The target is a bacterial phage-related protein.

Target sequence: MPRARRPLVWISRSKKVFDRFPDEVQVAMGRALVLVQEGAREIPSAKPLAQGILKGLGVVELIEDFDGDTYRTVYTAKIGSVVAILHAFKKKSTSGIATPQHEIRLIRDRYRAAVRLYSDKANRHRR

Starting nanobody, numbered sequentially along its chain: QVQLVESGGGVVQTGDSLMLSCTVSGHTVSRLSTGWFRQTPRKQREFVAAINLVLDVIIYGNSVKGRFTVSRDNAKNMVYLRMNSLKPEDTAVYFCAVSDGIVGFLEYPEDVDYWGQGTQVTVSS

Here is the predicted structure of the unmutated complex.
């Protein structure tokens, strides 16, 4: 049976950053994002991101290693009927495994923006 | 640099078919996500269809699914929209749209990096 496909929305500059990732990273993450849109239970390379102020928000990161660098795309599927892409970035290996605090704050701010834009506006049948 | 020119619009009757073409210059269609949007006066641009051959994904808007077909001709650097079973509500200016990313999720106007100037399609009842 065909599945309802959730729209994918890019918050702020997240698309511009994603589009500059290496082609191989874009393809791998793009395939994962299609699975998220289709409501798949298992998403390759996906890990919950519940660090600090993101705890309980249902934020997930896709992680791809390519040519010695680590790339991350952060999304949530818990806002309205959309998949919201909150952030995309390359993580430098010298910063350890934790996501830097400035990235965490940016993700939270964009989560708030996504809620204002998409939480109930498109999903309510209304006049 | 990148230029998109639509053609093939016109006035047709309910139930007719029409094919729109988009000529792309300044870039190679085979490395772009391409698609179509449409707009009526006083409304925002509405997603119609997009093609992403890298992901093997072709996406249609719900109101056109099963009636419209998007395709590309890489040798001619062109994008097409074949519209069958046209209805009065399909009346709009149709825009060719392109994203810079090779994966390019072209579902909202904000995802579009380059727009064509548009071609009018009018469907009489």
């Amino acid at each position: 049976m065909p599945r309802a496909r959730r729209p994918l929305v890019w918050i702020s500059r997240s698309k511009k950053v994603f589009d500059r990732f290496p082609d191989e990273v874009q393809v791998a993450m793009g395939r994962a994002l299609v699975l998220v849109q289709e409501g798949a239970r298992e998403i390759p390379s996906a890990k919950p991101l519940a660090q600090g102020i993101l705890k309980g928000l249902g934020v997930v990161e896709l992680i791809e290693d390519f040519d010695g660098d680590t790339y991350r795309t952060v999304y949530t599927a818990k806002i309205g009927s959309v998949v919201a892409i909150l952030h995309a970035f390359k993580k430098k290996s010298t910063s350890g495994i934790a996501t830097p605090q400035h990235e965490i704050r940016l993700i939270r701010d964009r989560y708030r923006a996504a809620v204002r834009l998409y939480s109930d506006k498109a999903n309510r049948h209304r006049r | 640099q990148v230029q998109l020119v639509e053609s093939g619009g016109g006035v047709v009757q309910t139930g007719d078919s029409l094919m729109l073409s988009c000529t792309v210059s300044g870039h190679t269609v085979s490395r772009l996500s391409t698609g179509w949007f449409r707009q009526t006066p006083r409304k925002q641009r509405e997603f119609v269809a997009a093609i992403n051959l890298v992901l093997d994904v072709i996406i249609y808007g719900n109101s056109v699914k099963g009636r419209f077909t998007v395709s590309r001709d890489n040798a001619k650097n062109m994008v097409y929209l074949r519209m069958n079973s046209l209805k009065p509500e399909d009346t709009a200016v149709y825009f060719c749209a392109v994203s810079d990313g090779i994966v390019g999720f072209l579902e909202y106007p904000e995802d579009v990096d380059y727009w064509g100037q548009g071609t009018q399609v009018t469907v009489s009842s």

All structures and binding effects here are computed estimates, and only experiments could confirm them.

## Variant 1: positions 31 and 99

Binder R31 in CDR1 forms a salt bridge with target D23, and S99 in CDR3 hydrogen-bonds to target K15. What follows from R31→P and S99→P?

Predicted affinity is far lower, and the starting nanobody remains the working design. No reliable binding pose emerges. Proline can reproduce neither side-chain interaction and restricts the backbone, so either replacement could be responsible.

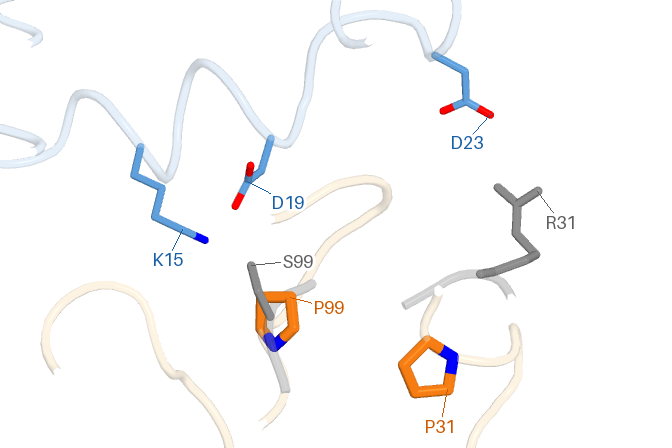
R31→P and S99→P, overlaid on the earlier pose near target K15, D19 and D23, with old side chains gray, new ones orange and target residues blue. Dashes in these pictures mark polar contacts in a single prediction; some don't hold up in repeat predictions, and the text doesn't count them.

## Variant 2: positions 59 and 101

In CDR2, I59 rests against target R5, while CDR3's G101 only grazes target D19 and Q26. How do I59→Y and G101→Y fare?

The pair underperforms badly in silico and is dropped. Its placement on the target is uncertain. Glycine permits backbone shapes that other residues resist, so losing it may disturb CDR3, though the two tyrosines cannot be judged separately here.

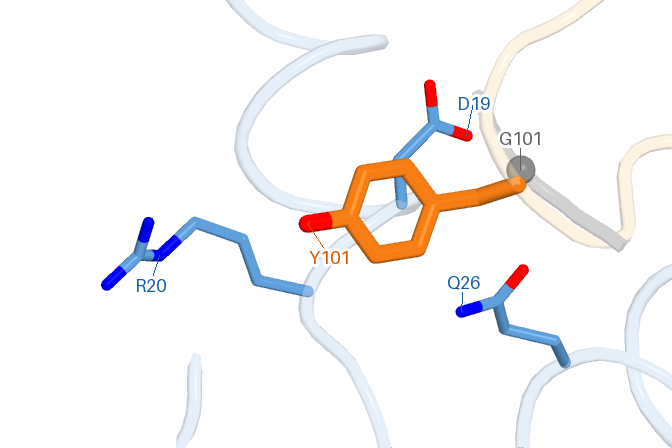
G101→Y beside target D19, R20 and Q26.

## Variant 3: positions 55 and 107

CDR2's L55 lies against G30 and R31 of a target helix. CDR3's E107 touches target P7 and hydrogen-bonds to Q37. What do L55→G and E107→V do?

The modelled interaction gets much weaker, so neither is kept. With no dependable pose, the explanation rests on chemistry: glycine removes a packing side chain, and valine's side chain cannot hydrogen-bond to Q37.

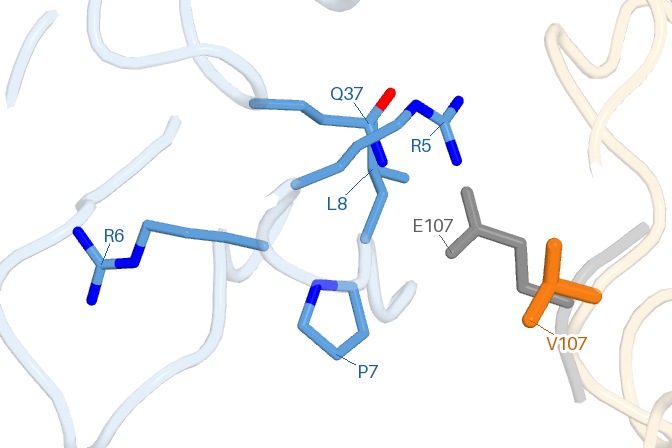
E107→V, overlaid on the earlier pose near target R5, P7 and Q37.

## Variant 4: positions 101 and 103

CDR3's V103 packs against target Q26 and V27, close to the lightly touching G101. What is the effect of G101→A with V103→T?

Predicted affinity falls sharply, and the working design stands. The model finds no convincing arrangement. Both changes are small, but alanine may constrain the loop, and threonine puts a hydroxyl where a methyl group may be preferred.

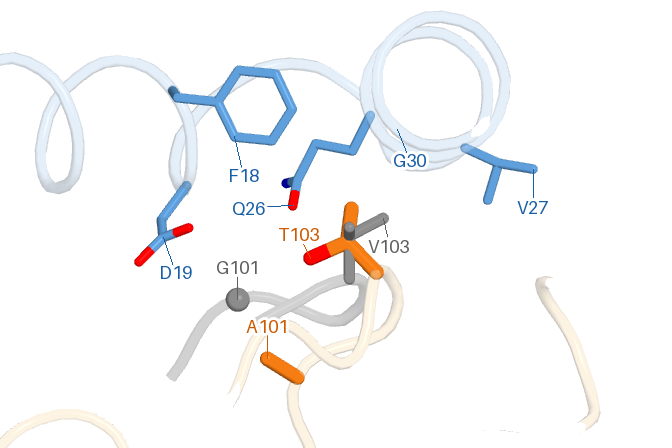
G101→A and V103→T near target F18, D19, Q26 and V27.

## Variant 5: positions 55 and 105

CDR3's F105 sits among target L8 and W10, on a strand, and G30, L33 and V34, on the helix that binder L55 also touches. How does the binder respond to L55→I and F105→Y?

It does far worse in silico, and both replacements are discarded. No pose is well supported. Tyrosine's hydroxyl may lack a partner in this greasy pocket, or isoleucine's branching near the backbone may fit the helix poorly.

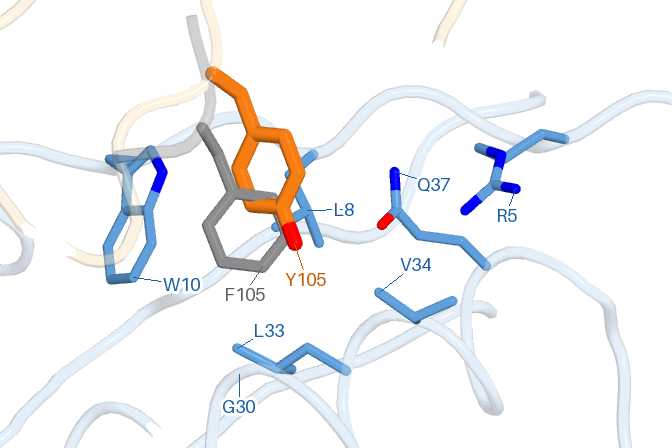
F105→Y among target L8, W10, G30, L33 and V34.

## Variant 6: positions 101 and 102

Next to G101 in CDR3, I102 contacts target D23 and Q26, and also makes a backbone hydrogen bond to Q26. What comes of G101→R and I102→Y?

The modelled interaction is much weaker, and the variant is set aside. Its binding mode is unresolved. Two adjacent bulky side chains could reshape the stretch of loop that meets the target.

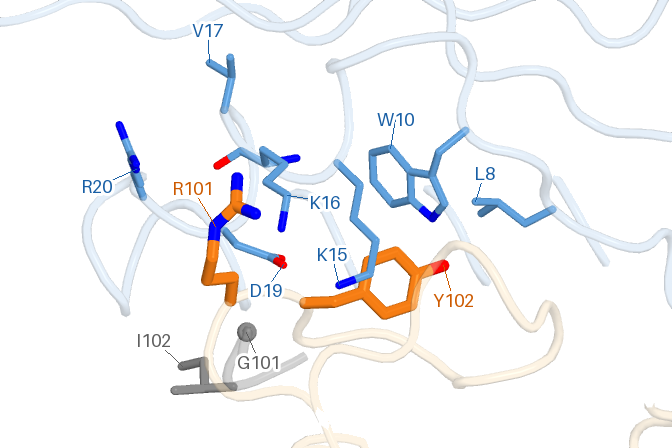
G101→R and I102→Y, overlaid on the earlier pose near target W10, K15 and D19.

## Variant 7: positions 108 and 111

In CDR3, Y108 covers target P7 and V9, while D111 touches target K15 and makes a backbone hydrogen bond to it. Where do Y108→H and D111→N lead?

Predicted affinity is higher, and this becomes the working design. H108 keeps both packing partners, and N111 now hydrogen-bonds to the backbone of target L8. Binder D100 gains a backbone hydrogen bond to K15, and E110 a hydrogen bond to target Y118, although V54 loses target V27 and F105 loses target V34. Asparagine can donate a hydrogen bond where aspartate's side chain cannot, which may help the loop settle along the strand, but either replacement could contribute.

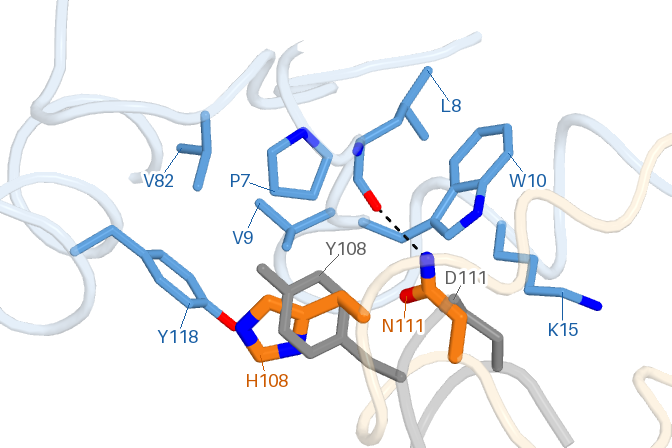
Y108→H and D111→N near target P7, L8, V9, K15 and Y118.

## Variant 8: positions 55 and 107

Binder L55 now touches target V27 and G30, and E107 has added a salt bridge with target R5 to its P7 and Q37 contacts. What happens with L55→D and E107→R?

The variant falls far behind in silico and is not retained. No trustworthy pose is found. Aspartate brings charge to a nonpolar patch, while arginine would face another positive charge at R5, and either could be costly.

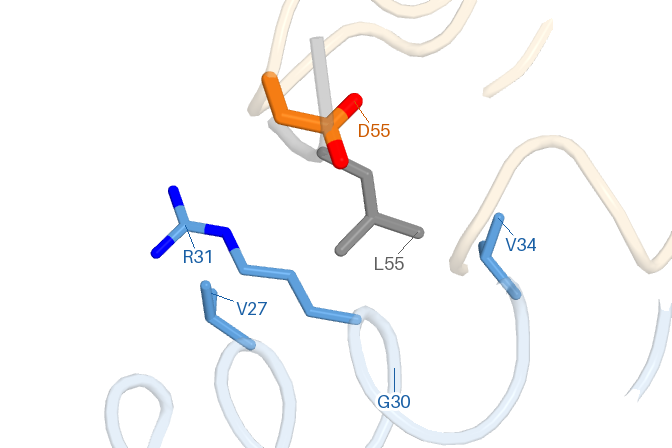
L55→D, overlaid on the earlier pose near target V27, G30, R31 and V34.

## Variant 9: positions 59 and 101

Binder I59 still leans on target R5, and G101 now brushes target K15 and D19. What is predicted for I59→E with G101→R?

Modelled binding gets much weaker, leaving the working design unchanged. Opposite charges at R5 and D19 might seem to offer salt bridges, but no credible pose appears. Lost packing at 59 or lost flexibility at 101 may matter more.

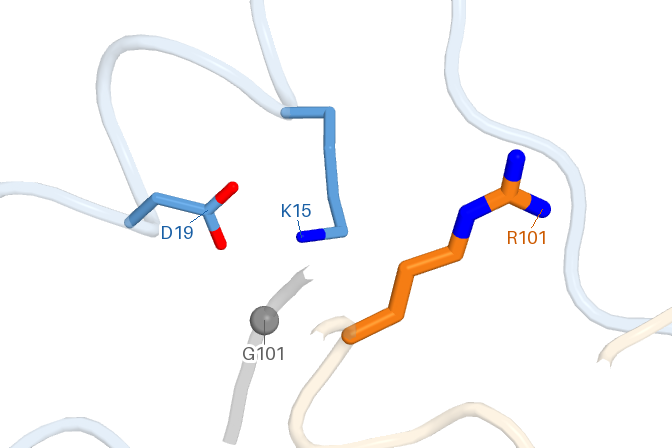
G101→R beside target K15 and D19.

## Variant 10: positions 55 and 102

Binder L55 meets target V27 and G30, and I102 lies against target D23 and Q26. How do L55→A and I102→M compare?

Their predicted affinity is far lower, so both are dropped. The model cannot place this binder reliably. Both residues stay nonpolar, which suggests that shape matters too: alanine has less reach, and methionine is floppier than isoleucine.

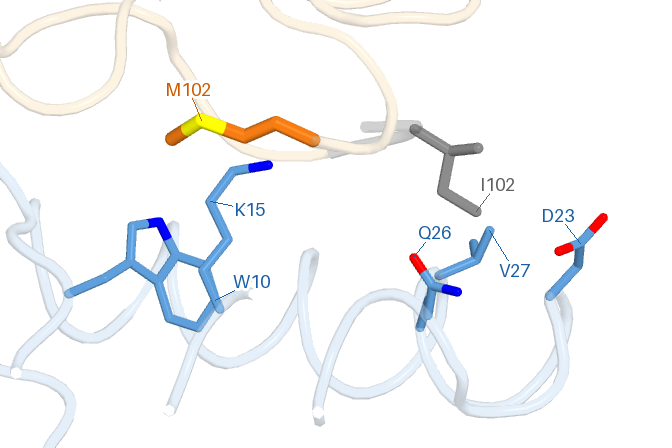
I102→M, overlaid on the earlier pose near target D23, Q26 and V27.

## Variant 11: positions 59 and 104

CDR3's G104 makes only glancing contact with target W10, while I59 packs against target R5. What results from I59→E and G104→F?

The combination underperforms heavily in silico and is abandoned. Its pose is indeterminate. There may be no room for a ring between binder V103 and F105, although glutamate at 59, shared with variant 9, is also a suspect.

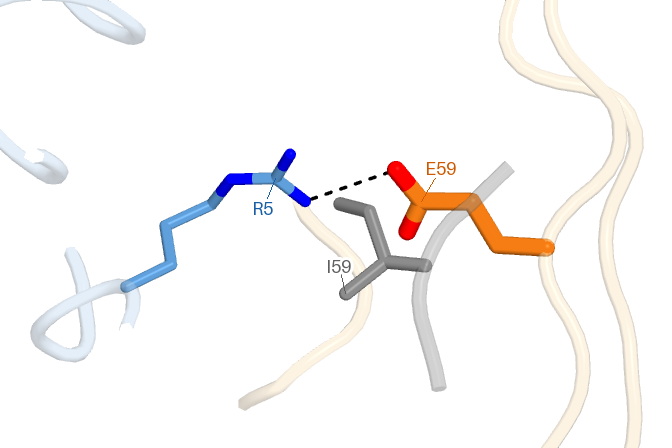
I59→E beside target R5.

## Variant 12: positions 55 and 104

With binder L55 on target V27 and G30, and G104 skimming target W10, what do L55→H and G104→F bring?

The modelled interaction weakens greatly, and the working design is kept. Again no pose is dependable. A second large loss with F104 casts suspicion on it, but the more polar histidine may also suit the helix poorly.

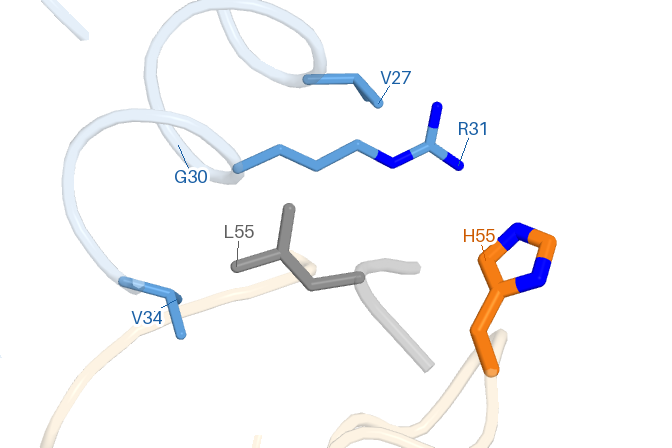
L55→H, overlaid on the earlier pose near target V27, G30, R31 and V34.

## Variant 13: positions 59 and 99

Binder I59 contacts target R5, and S99 by now only just reaches target K15. What is the outcome of I59→Y and S99→D?

This variant outperforms the working design in silico and takes its place. Y59 stays against R5, and D99 forms a salt bridge with K15, as binder D100 loses its backbone bond there. Binder V103 gains packing with target G30, and E107 with R5. The new charge pair is a plausible reason, though tyrosine may contribute. Since Y59 is accommodated here, G101→Y looks the likelier problem in variant 2.

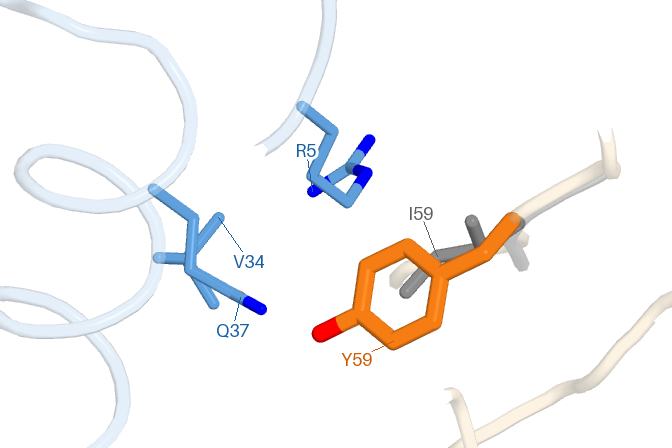
I59→Y near target R5, V34 and Q37.

## Variant 14: positions 101 and 107

Binder G101 grazes target K15 and D19. E107 packs against target R5 and P7, with a salt bridge to R5 and a hydrogen bond to Q37. How do G101→R and E107→K perform?

Predicted affinity drops steeply, and neither is carried forward. No clear binding mode emerges. Lysine could repel R5, and R101 has accompanied large losses before, so the cause remains ambiguous.

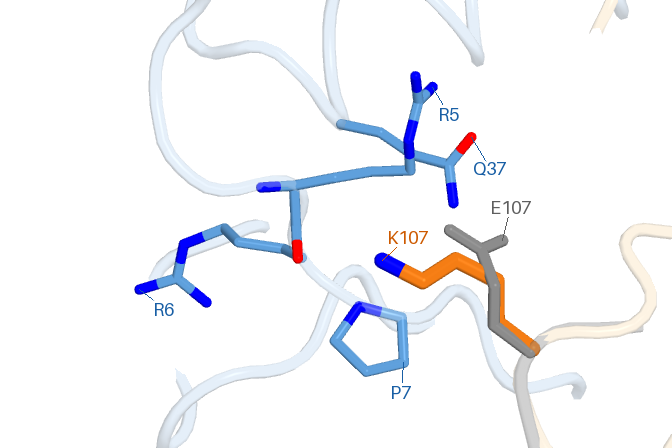
E107→K, overlaid on the earlier pose near target R5, P7 and Q37.

## Variant 15: positions 59 and 101

Binder Y59 lies against target R5, and G101 lightly touches target K15 and D19. What changes with Y59→W and G101→Y?

The modelled interaction gets much weaker, so the working design stays. This time a pose is available: W59 still contacts R5, and Y101 packs against K15 and D19. These contacts do not explain the loss. Strain from replacing glycine is one possibility, consistent with every variant at 101.

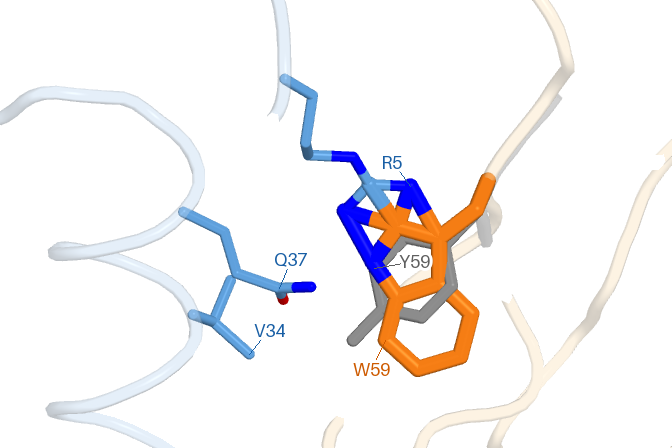
Y59→W near target R5, V34 and Q37.

## Variant 16: positions 58 and 103

CDR2's I58 has no consistent target contact, whereas V103 nestles against target F18, V27 and G30. What follows from I58→L and V103→E?

In silico the variant does far worse, and it is discarded. It has no reliable pose. Burying a charge among nonpolar residues is the likelier cause, echoing the polar threonine in variant 4, though an effect of L58 is not excluded.

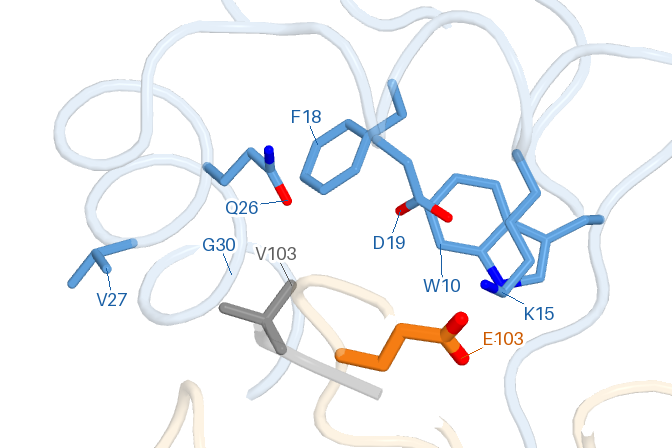
V103→E, overlaid on the earlier pose near target F18, V27 and G30.

## Variant 17: positions 107 and 108

Binder E107 pairs with target R5, touches P7 and hydrogen-bonds to Q37, while H108 rests on target V9. What do E107→Q and H108→L produce?

The modelled interaction gets stronger, and both enter the working design. Q107 exchanges the salt bridge for a hydrogen bond to R5's backbone, keeping its P7 and Q37 contacts. L108 packs against P7. In CDR2, I58 gains a backbone hydrogen bond to R5, and Y59 packs against and hydrogen-bonds to Q37. Glutamine's ability to both donate and accept hydrogen bonds may favor this network, while leucine suits proline's nonpolar ring. Their contributions cannot be separated.

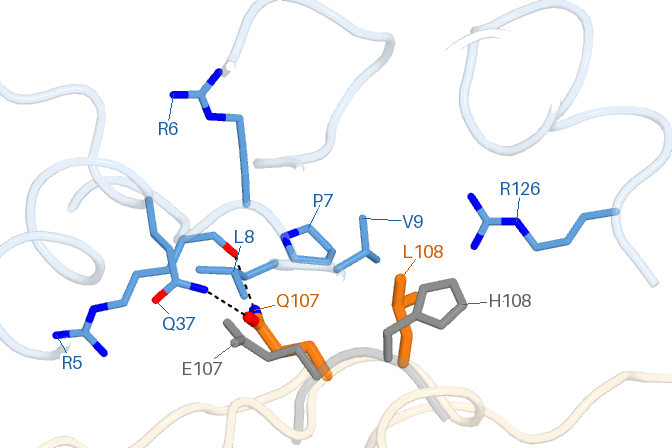
E107→Q and H108→L near target R5, P7, V9 and Q37.

## Variant 18: positions 103 and 108

Binder V103 contacts target F18, Q26 and G30, and L108 sits on target P7. How do V103→G and L108→W fare?

Predicted affinity is much lower, and neither is adopted. The pose is left uncertain. Glycine removes valine's packing surface, and tryptophan may be too large beside P7.

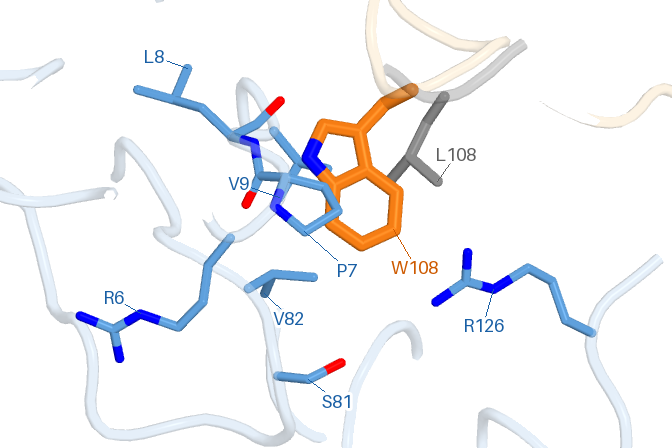
L108→W, overlaid on the earlier pose near target P7, L8 and V9.

## What the predictions favor

The best design overall is variant 17, carrying I59→Y, S99→D, E107→Q, Y108→L and D111→N. It far outperforms the starting nanobody in silico, and its interface is modelled with confidence.

Final sequence: QVQLVESGGGVVQTGDSLMLSCTVSGHTVSRLSTGWFRQTPRKQREFVAAINLVLDVIYYGNSVKGRFTVSRDNAKNMVYLRMNSLKPEDTAVYFCAVDDGIVGFLQLPENVDYWGQGTQVTVSS

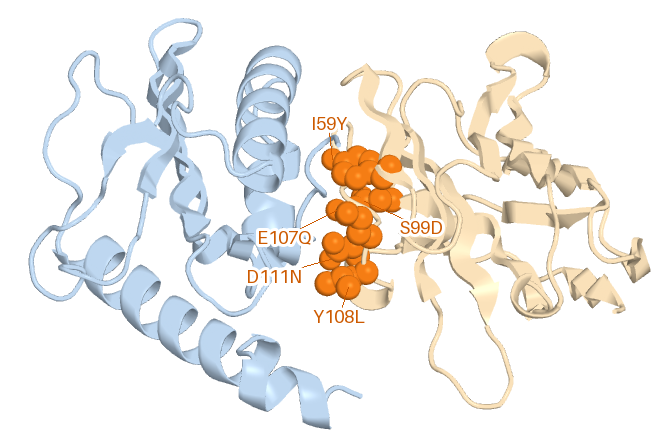
The final complex, with the target pale blue, the binder pale orange and side chains that differ from the start shown as orange spheres.

The predictions favor a nonpolar center: binder F105 against target L8, W10 and L33, V103 against F18, Q26 and G30, and I102 beside D23. From CDR2, V54, L55 and V57 add aliphatic packing along the target helix from V27 to V34.

Around that center, they favor well-matched polar groups. Acidic D99 pairs with target K15, the amides of Q107 and N111 reach the target backbone at R5 and L8, and E110 bonds to target Y118. Aromatic Y59 spans target R5 and Q37, and a medium-sized nonpolar residue at 108 covers P7.

They argue against proline at binder positions 31 and 99, positive charge at 107, polar or missing side chains at 103, and replacing L55, I102, F105 or the glycines at 101 and 104. Because every replacement came with a partner, these preferences are inferences, best supported where different pairings gave the same result, as at 55 and 101.